Side-chain changes in a minibinder for a Piscirickettsiaceae phosphatase-domain protein

The target, a tyrosine-specific protein phosphatase domain-containing protein from Piscirickettsiaceae, or possibly one domain of it: MNTQLYFIAAVGNGQLSVMPKPSTENLTTDIEFYHAKGVSKVVSLLLPQEIEKFSLQTEAQTCEQFGIDFTHFPVQDMNVPEPEKLKTLIQQLNEDLQNGAHLAIHCHGGRGRAGTLALCLMIEHGYQAEQAMQLAQAARGDKMPVNELQTEFVINYRKTA

The starting binder, of 90 residues: DHHHHHDHDDNEELDEIIEELEKLRQLFQELLNKYLDEFVKNKKKGDDGDYHYDPESDPILAVAAFLNRVTYFLQQLIRELRKEKKKRKQ

Predicted complex (target, then binder):
């Protein structure tokens, strides 16, 4: 088991984790590990070219084999999601968390793009931005998110009405 | 006598345990929020202005991180008990 699943916080009635992308060589084993940890939904933020580069075209199908829901939401590396598309995604993920889901969010390393989305979900469920960042970094054991653009996006994020 | 035990509704006992664990999880979540509020409120500007990654660097953050881990374990336990309940219905 080479991949890590980093629990970040209880969010709503569910759980929120981040992780690096699953391994190409051990994709099924990694997803079996997520299932064993209670992950019920994986959110991949990889670009289509990253999916091809890392040979992860079967990730969604493999998740389905273990009864894990899968959502693909591409975000440019080192960047932030488009606000209007993010609004729609967050509405869906808020419902999942309200229903007790354990979301595992990944990009390449699980700190930048994944960290940005994770922190927005924490804010949606009552954390203040500074509180969310302090808890998430302590839980991850590393800087999250990874750059100023992502950090400013989180600081300026406002809960949906 | 093992057949005497079949008169108990094991799912009612599991439901009660799960309900109590949910109450405890909620309580720990409330306490976590309180410790995070205290940490942020009393945080001094760091010596280099950075966020602390190591929860042991501040005792209030250490308690918050601990409460976060307890909440995680409670949710995992609840999930396992719900799985066991489902298996008994089948």
């Amino acid at each position: 088991m080479n991949t890590q699943l980093y629990f970040i916080a209880a969010v709503g009635n569910g759980q929120l984790s981040v992780m690096p992308k699953p391994s190409t060589e051990n994709l099924t084993t990694d997803i079996e590990f997520y299932h064993a940890k209670g992950v019920s939904k994986v959110v991949s933020l990889l670009l289509p070219q990253e999916i091809e580069k890392f040979s992860l075209q079967t990730e969604a199908q493999t998740c389905e084999q273990f009864g894990i829901d899968f959502t693909h939401f591409p975000v440019q590396d080192m960047n932030v999601p488009e606000p209007e598309k993010l609004k729609t995604l967050i509405q869906q993920l808020n419902e999942d968390l309200q229903n007790g889901a354990h979301l595992a969010i990944h990009c390449h390393g699980g700190r930048g793009r994944a960290g940005t989305l994770a922190l927005c979900l924490m804010i949606e469920h009552g954390y203040q931005a500074e509180q969310a960042m302090q808890l998430a970094q302590a839980a991850r054991g590393d800087k999250m998110p990874v750059n100023e653009l992502q950090t400013e996006f989180v600081i300026n994020y406002r809960k949906t009405a | 006598d093992h057949h005497h035990h079949h008169d108990h509704d094991d799912n009612e006992e599991l439901d009660e345990i799960i309900e109590e664990l949910e109450k405890l999880r909620q309580l720990f979540q409330e306490l976590l929020n309180k410790y995070l509020d205290e940490f942020v409120k009393n945080k001094k500007k760091g010596d280099d202005g950075d966020y602390h990654y190591d929860p042991e660097s501040d005792p209030i953050l250490a308690v918050a991180a601990f409460l976060n881990r307890v909440t995680y374990f409670l949710q995992q336990l609840i999930r396992e008990l719900r799985k066991e309940k489902k298996k008994r219905k089948q």

The site combined a helical face of the target, including E130, Q131, Q134, L135 and A138, with strand and loop residues from F7 to Q15. The binder's first helix lay against the helical face and nearby Y127, its second helix ran along the strands, and the connecting loop reached target Q137, D142 and K143.

Every structure and binding outcome described here was computed, not measured. Each mutant was compared with its parent, the best design up to that point.

1. Q75N, in the second helix, was predicted to give a binder that outperformed the parent. Q75 had hydrogen-bonded to the backbone of target G14 and touched Q15, with which it also hydrogen-bonded. Asparagine, one methylene shorter, kept only the G14 bond, but binder R25, Y51 and N68 gained contacts with target N13, Q137 and F7, respectively. The shorter amide may have let the binder settle closer. Q75N was carried forward.

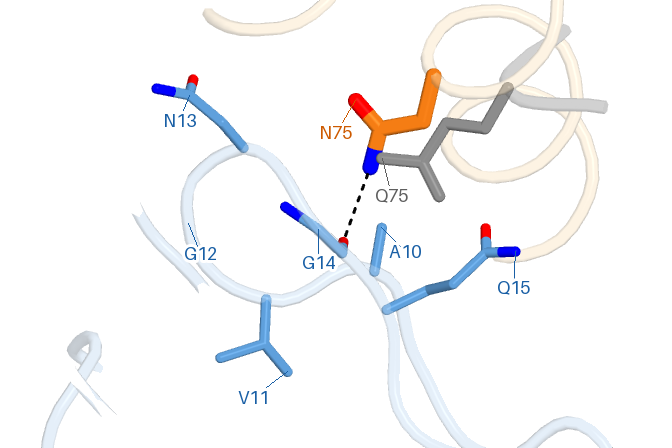
Q75N beside target G14 and Q15, with the old side chain in gray, the new one in orange and the target's residues in blue. Each close-up shows one of several predicted models, with close polar atoms joined by dashes; the text counts only contacts that most of the models share.

2. The binder with L36K in the first helix and Y51H in the loop was predicted to underperform the parent by a wide margin. L36 had nestled against target Y127, Q131 and L135, and Y51 against Q134 and Q137. The mutant could not be placed reliably on the target. A charge in leucine's largely nonpolar seat was a plausible cause, although Y51H may have contributed.

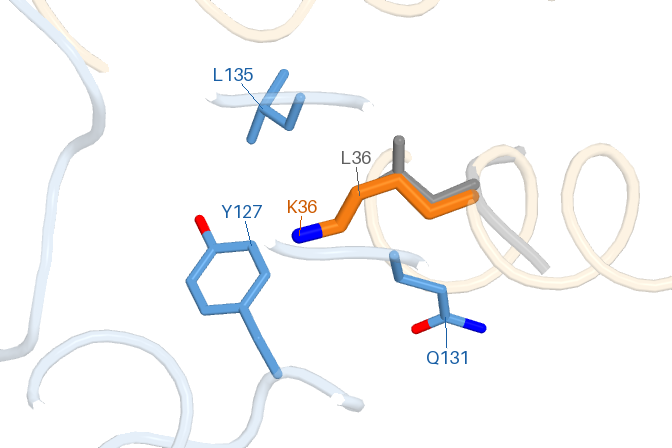
L36K with target Y127, Q131 and L135, the mutant superimposed on the parent's pose.

3. The mutant with K44R in the loop and L61F in the second helix looked, in the prediction, like a worse binder than the parent. K44 had formed a salt bridge with target E130, whereas arginine held no lasting contact. F61 extended leucine's contact with target A138 to Q134 and L135, but binder L32 lost L135 and Y51 lost Q137. Either the broken ion pair or crowding by the ring could have been responsible.

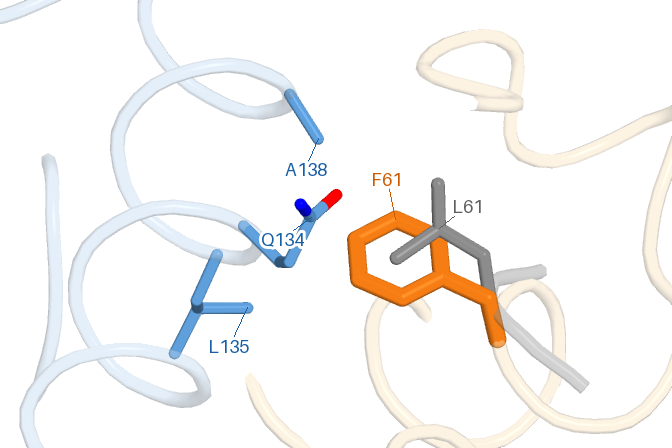
L61F with target Q134, L135 and A138.

4. Computationally, the binder carrying N68Q in the second helix bound very unfavorably compared with the parent. N68 had rested against target F7 and L135 while hydrogen-bonding to the backbone of I8. With glutamine, no dependable binding arrangement emerged. The chemical group was the same, so its distance from the helix was probably what mattered.

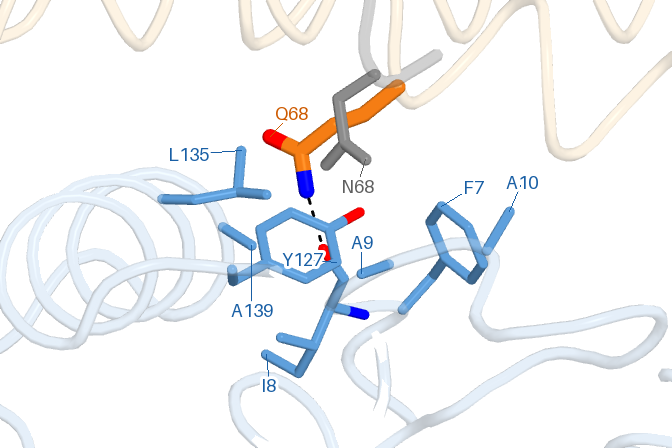
N68Q amid target F7, I8, A9, A10, Y127 and L135.

5. L36V, in the first helix, sharply decreased the predicted affinity for the target. The model gave no trustworthy position for the binder. Valine is nonpolar but shorter than leucine, and presumably could not fill the space among target Y127, Q131 and L135. It is also less favorable in a helix.

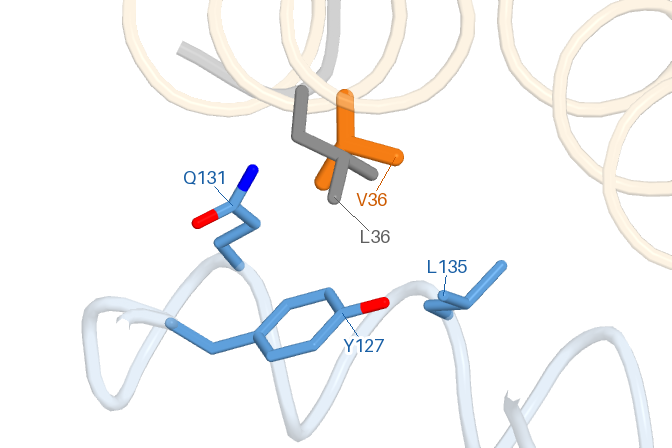
L36V with target Y127, Q131 and L135.

6. With R25N and L36Y, both in the first helix, the modelled outcome left the parent much the better binder. R25 had hydrogen-bonded to target N13, and L36 had occupied the Y127, Q131 and L135 patch. The mutant's placement was uncertain. Asparagine may have been too short to reach N13, or tyrosine too bulky for the patch.

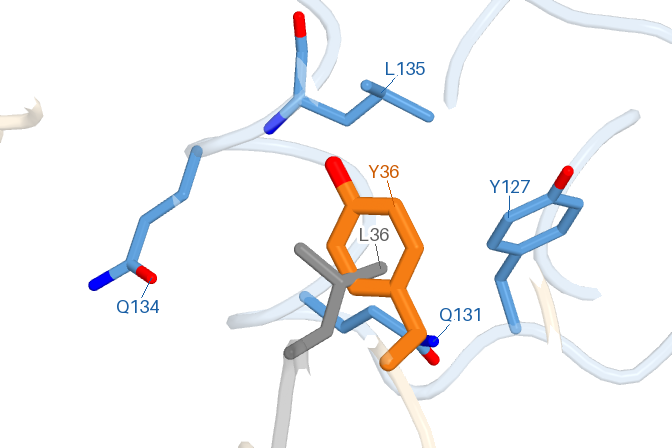
L36Y with target Y127, Q131, Q134 and L135.

7. The binder with V40L in the first helix and Y51L in the loop roughly matched the parent in predicted binding. L40 kept valine's contacts with target E130 and Q131 and added Q134, while L51 gave up tyrosine's hold on Q134 and Q137. Binder L36 also lost Y127, and K43 lost Q134. Gains and losses may have cancelled, or neither position mattered greatly. The parent was retained.

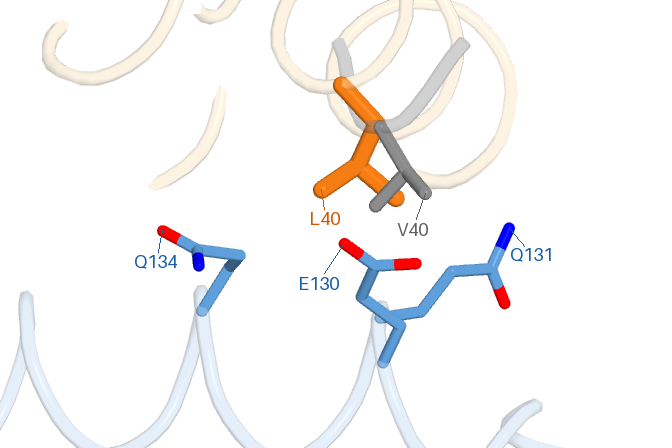
V40L with target E130, Q131 and Q134.

8. The Y53F mutant, altered in the loop, looked like neither a better nor a worse binder in the model. The ring still lay against target Q137 and D142, and touched G141 in place of K143. Binder K43 and Y51 lost contact with target Q134 and Q137, respectively. The tyrosine hydroxyl apparently contributed little, and the parent was kept.

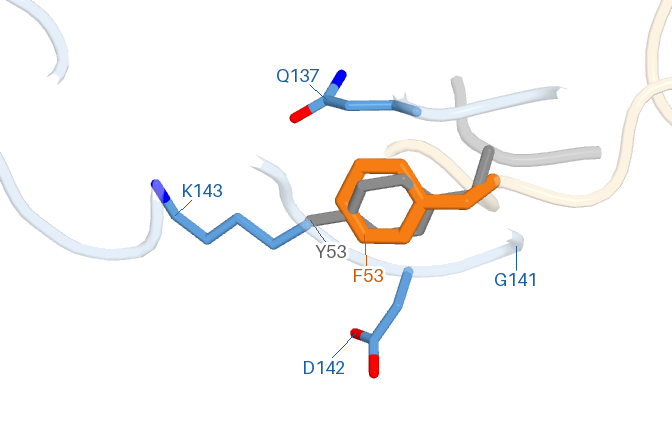
Y53F with target Q137, G141, D142 and K143.

9. Computationally, the binder carrying Y72T in the second helix bound far more favorably than the parent. Threonine preserved tyrosine's contacts with target F7 and Q15 and added a hydrogen bond to the A10 backbone. Binder N68 now also bonded to that backbone, while N75 bonded to the backbone of target G12 and touched N13. Removing the large ring probably let the helix approach the strand's main chain. This mutant became the parent.

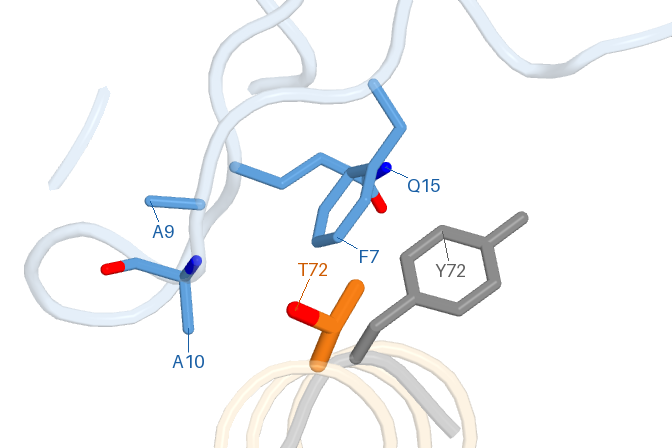
Y72T with target F7, A9, A10 and Q15.

10. Together, L32H in the first helix and R79K in the second greatly decreased the predicted affinity. L32 had leaned on target Y127 and L135, and R79 had hydrogen-bonded to the backbone of G100. No reliable complex was obtained. Histidine brought polarity to a hydrophobic contact and lysine lacked arginine's reach, but their effects could not be separated.

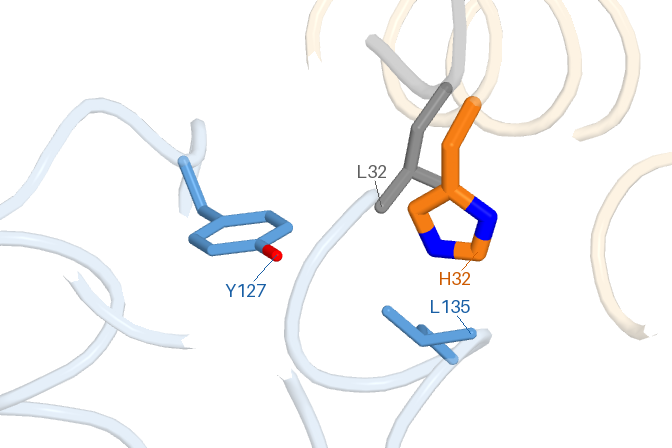
L32H with target Y127 and L135, the mutant overlaid on the parent's pose.

11. With R25S in the first helix and Q76Y in the second, the parent was expected to remain by far the better binder. R25 and Q76 had hydrogen-bonded to target N13 and Q15, respectively, and the mutant found no well-defined position. Serine was probably too short to replace arginine, and tyrosine may have crowded the strand. Either could have sufficed.

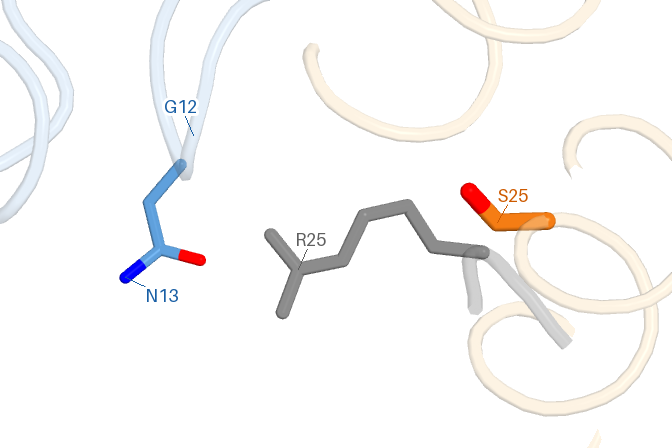
R25S near target G12 and N13.

12. The binder with N68Q, now on the T72 background, underperformed the parent severely in the prediction. In this parent, N68 bonded to the backbones of target I8 and A10 and fitted among F7, A9 and L135. Glutamine again left the binder's position unresolved, suggesting that a smaller residue at 72 had not made room for a longer amide.

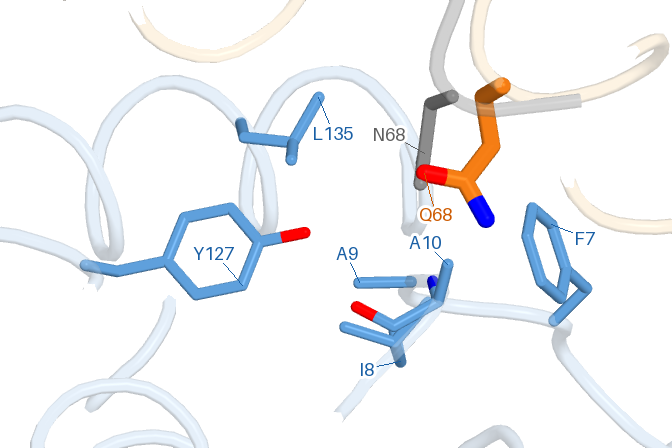
N68Q with target F7, I8, A9, A10 and L135, the mutant set onto the parent's pose.

13. The mutant with Q29F in the first helix and T72A in the second looked like a better binder than the parent in the model. F29 traded glutamine's hydrogen bond to target Y127 for close contact with G126 and Y127, a suitable setting for an aromatic ring. A72 lost the hydrogen bond to target A10 but touched F7, A10 and Q15, and binder N75 drew against G14. Neither change could be credited alone, although threonine's hydroxyl was evidently dispensable here. Both were carried forward.

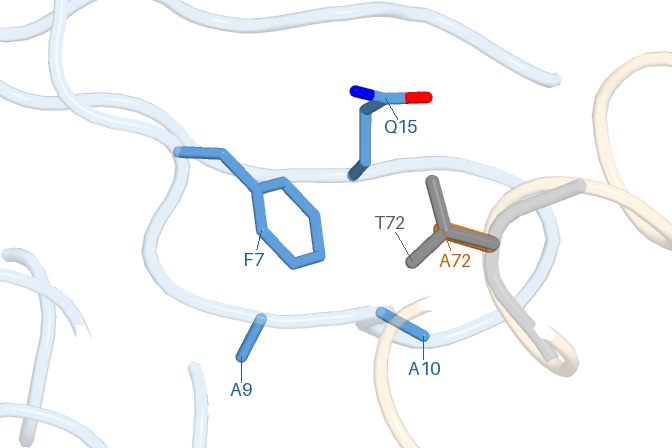
T72A with target F7, A9, A10 and Q15.

14. Computationally, the binder carrying V40I in the first helix and N68Q in the second bound much less favorably than the parent. I40 added target Q134 to valine's contacts with E130 and Q131. Q68 kept the bond to the target A10 backbone and formed one to Y127, but lost the I8 bond and contact with F7. Binder A72 parted from A10 and Q15, and L36 from Y127, although K44 gained a salt bridge with E130. The earlier results made N68Q the likelier cause.

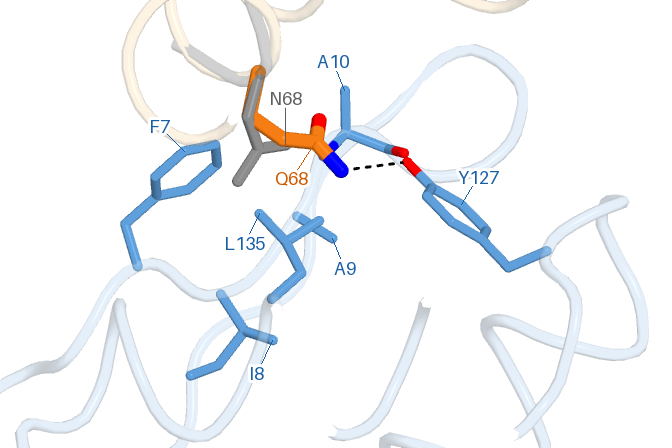
N68Q with target F7, I8, A9, A10, Y127 and L135.

15. R69Y, in the second helix, left the predicted affinity essentially unaltered. Arginine had lain against target F7, whereas tyrosine only grazed it. The new ring formed no substantial aromatic pairing, and the position seemed peripheral. The parent was retained.

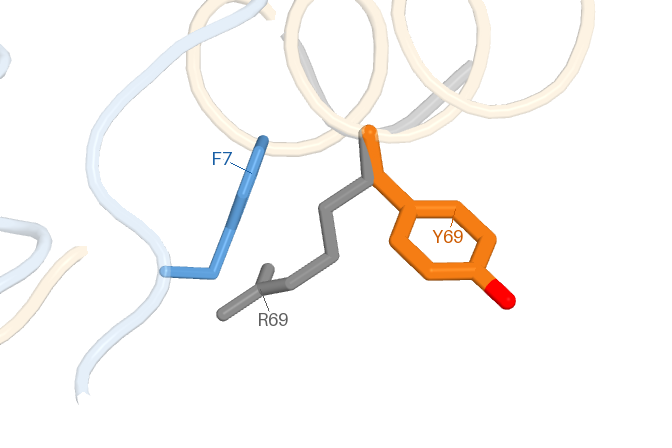
R69Y beside target F7.

16. With N68Q alone on the F29 and A72 background, the parent was predicted to be much the stronger binder. Q68 retained asparagine's contacts with target F7, A9 and L135 and its bond to A10, but exchanged the I8 backbone bond for one to Y127. Binder L32, Y53 and A72 lost target L135, K143 and A10, respectively, while Y51 gained Q137 and K143. Glutamine was therefore enough to cause a large setback without V40I, probably by nudging the helix off the strand.

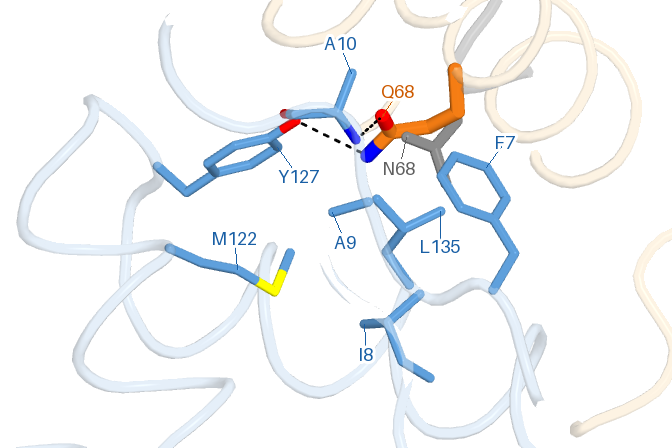
N68Q with target F7, I8, A9, A10, M122, Y127 and L135.

17. The binder with L36V in the first helix, on the same background, underperformed the parent in the prediction, though less severely than before. Valine touched target Q131 but no longer reached Y127 or L135. A new hydrogen bond from the backbone of binder H52 to target Q134 did not compensate. This supported the inference that the patch required leucine's length.

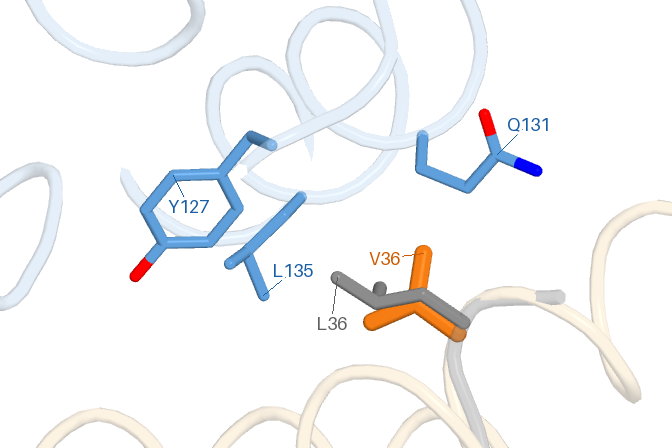
L36V with target Y127, Q131 and L135.

The best design overall came from mutant 13 and differed from the start by Q29F, Y72A and Q75N. It was predicted to bind far better than the starting binder, with a confidently modelled interface.

Its sequence: DHHHHHDHDDNEELDEIIEELEKLRQLFFELLNKYLDEFVKNKKKGDDGDYHYDPESDPILAVAAFLNRVTAFLNQLIRELRKEKKKRKQ

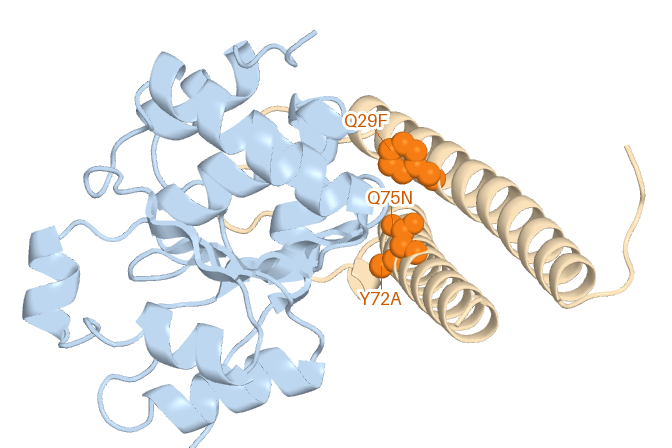
The whole final complex, with the target in pale blue, the binder in pale orange and the side chains that differ from the start as orange spheres.

The predictions favored short side chains where the binder's second helix met the target's F7 to Q15 segment. Asparagine at 68 bonded to the I8 and A10 backbones, asparagine at 75 bonded to the G12 and G14 backbones, and threonine or alanine at 72 appeared to permit a close approach. Glutamine at 68 was strongly disfavored on every background tried, and the best designs avoided tyrosine at 72 and glutamine at 75.

On the first helix, the predictions favored leucine at 36 against target Y127, Q131 and L135. Valine was poorer there, as were mutants containing lysine or tyrosine. Binder L32 and F29 completed the nonpolar cover around Y127, although neither was tested alone. Paired changes likewise gave only tentative grounds for keeping binder R25, Q76 and R79 opposite target N13, Q15 and G100. Binder positions 53 and 69, and 40 and 51 in combination, tolerated substitution without predicted gain. Above all, the models favored well-fitted hydrophobic side chains on the target's helical face and compact amides against its exposed backbone.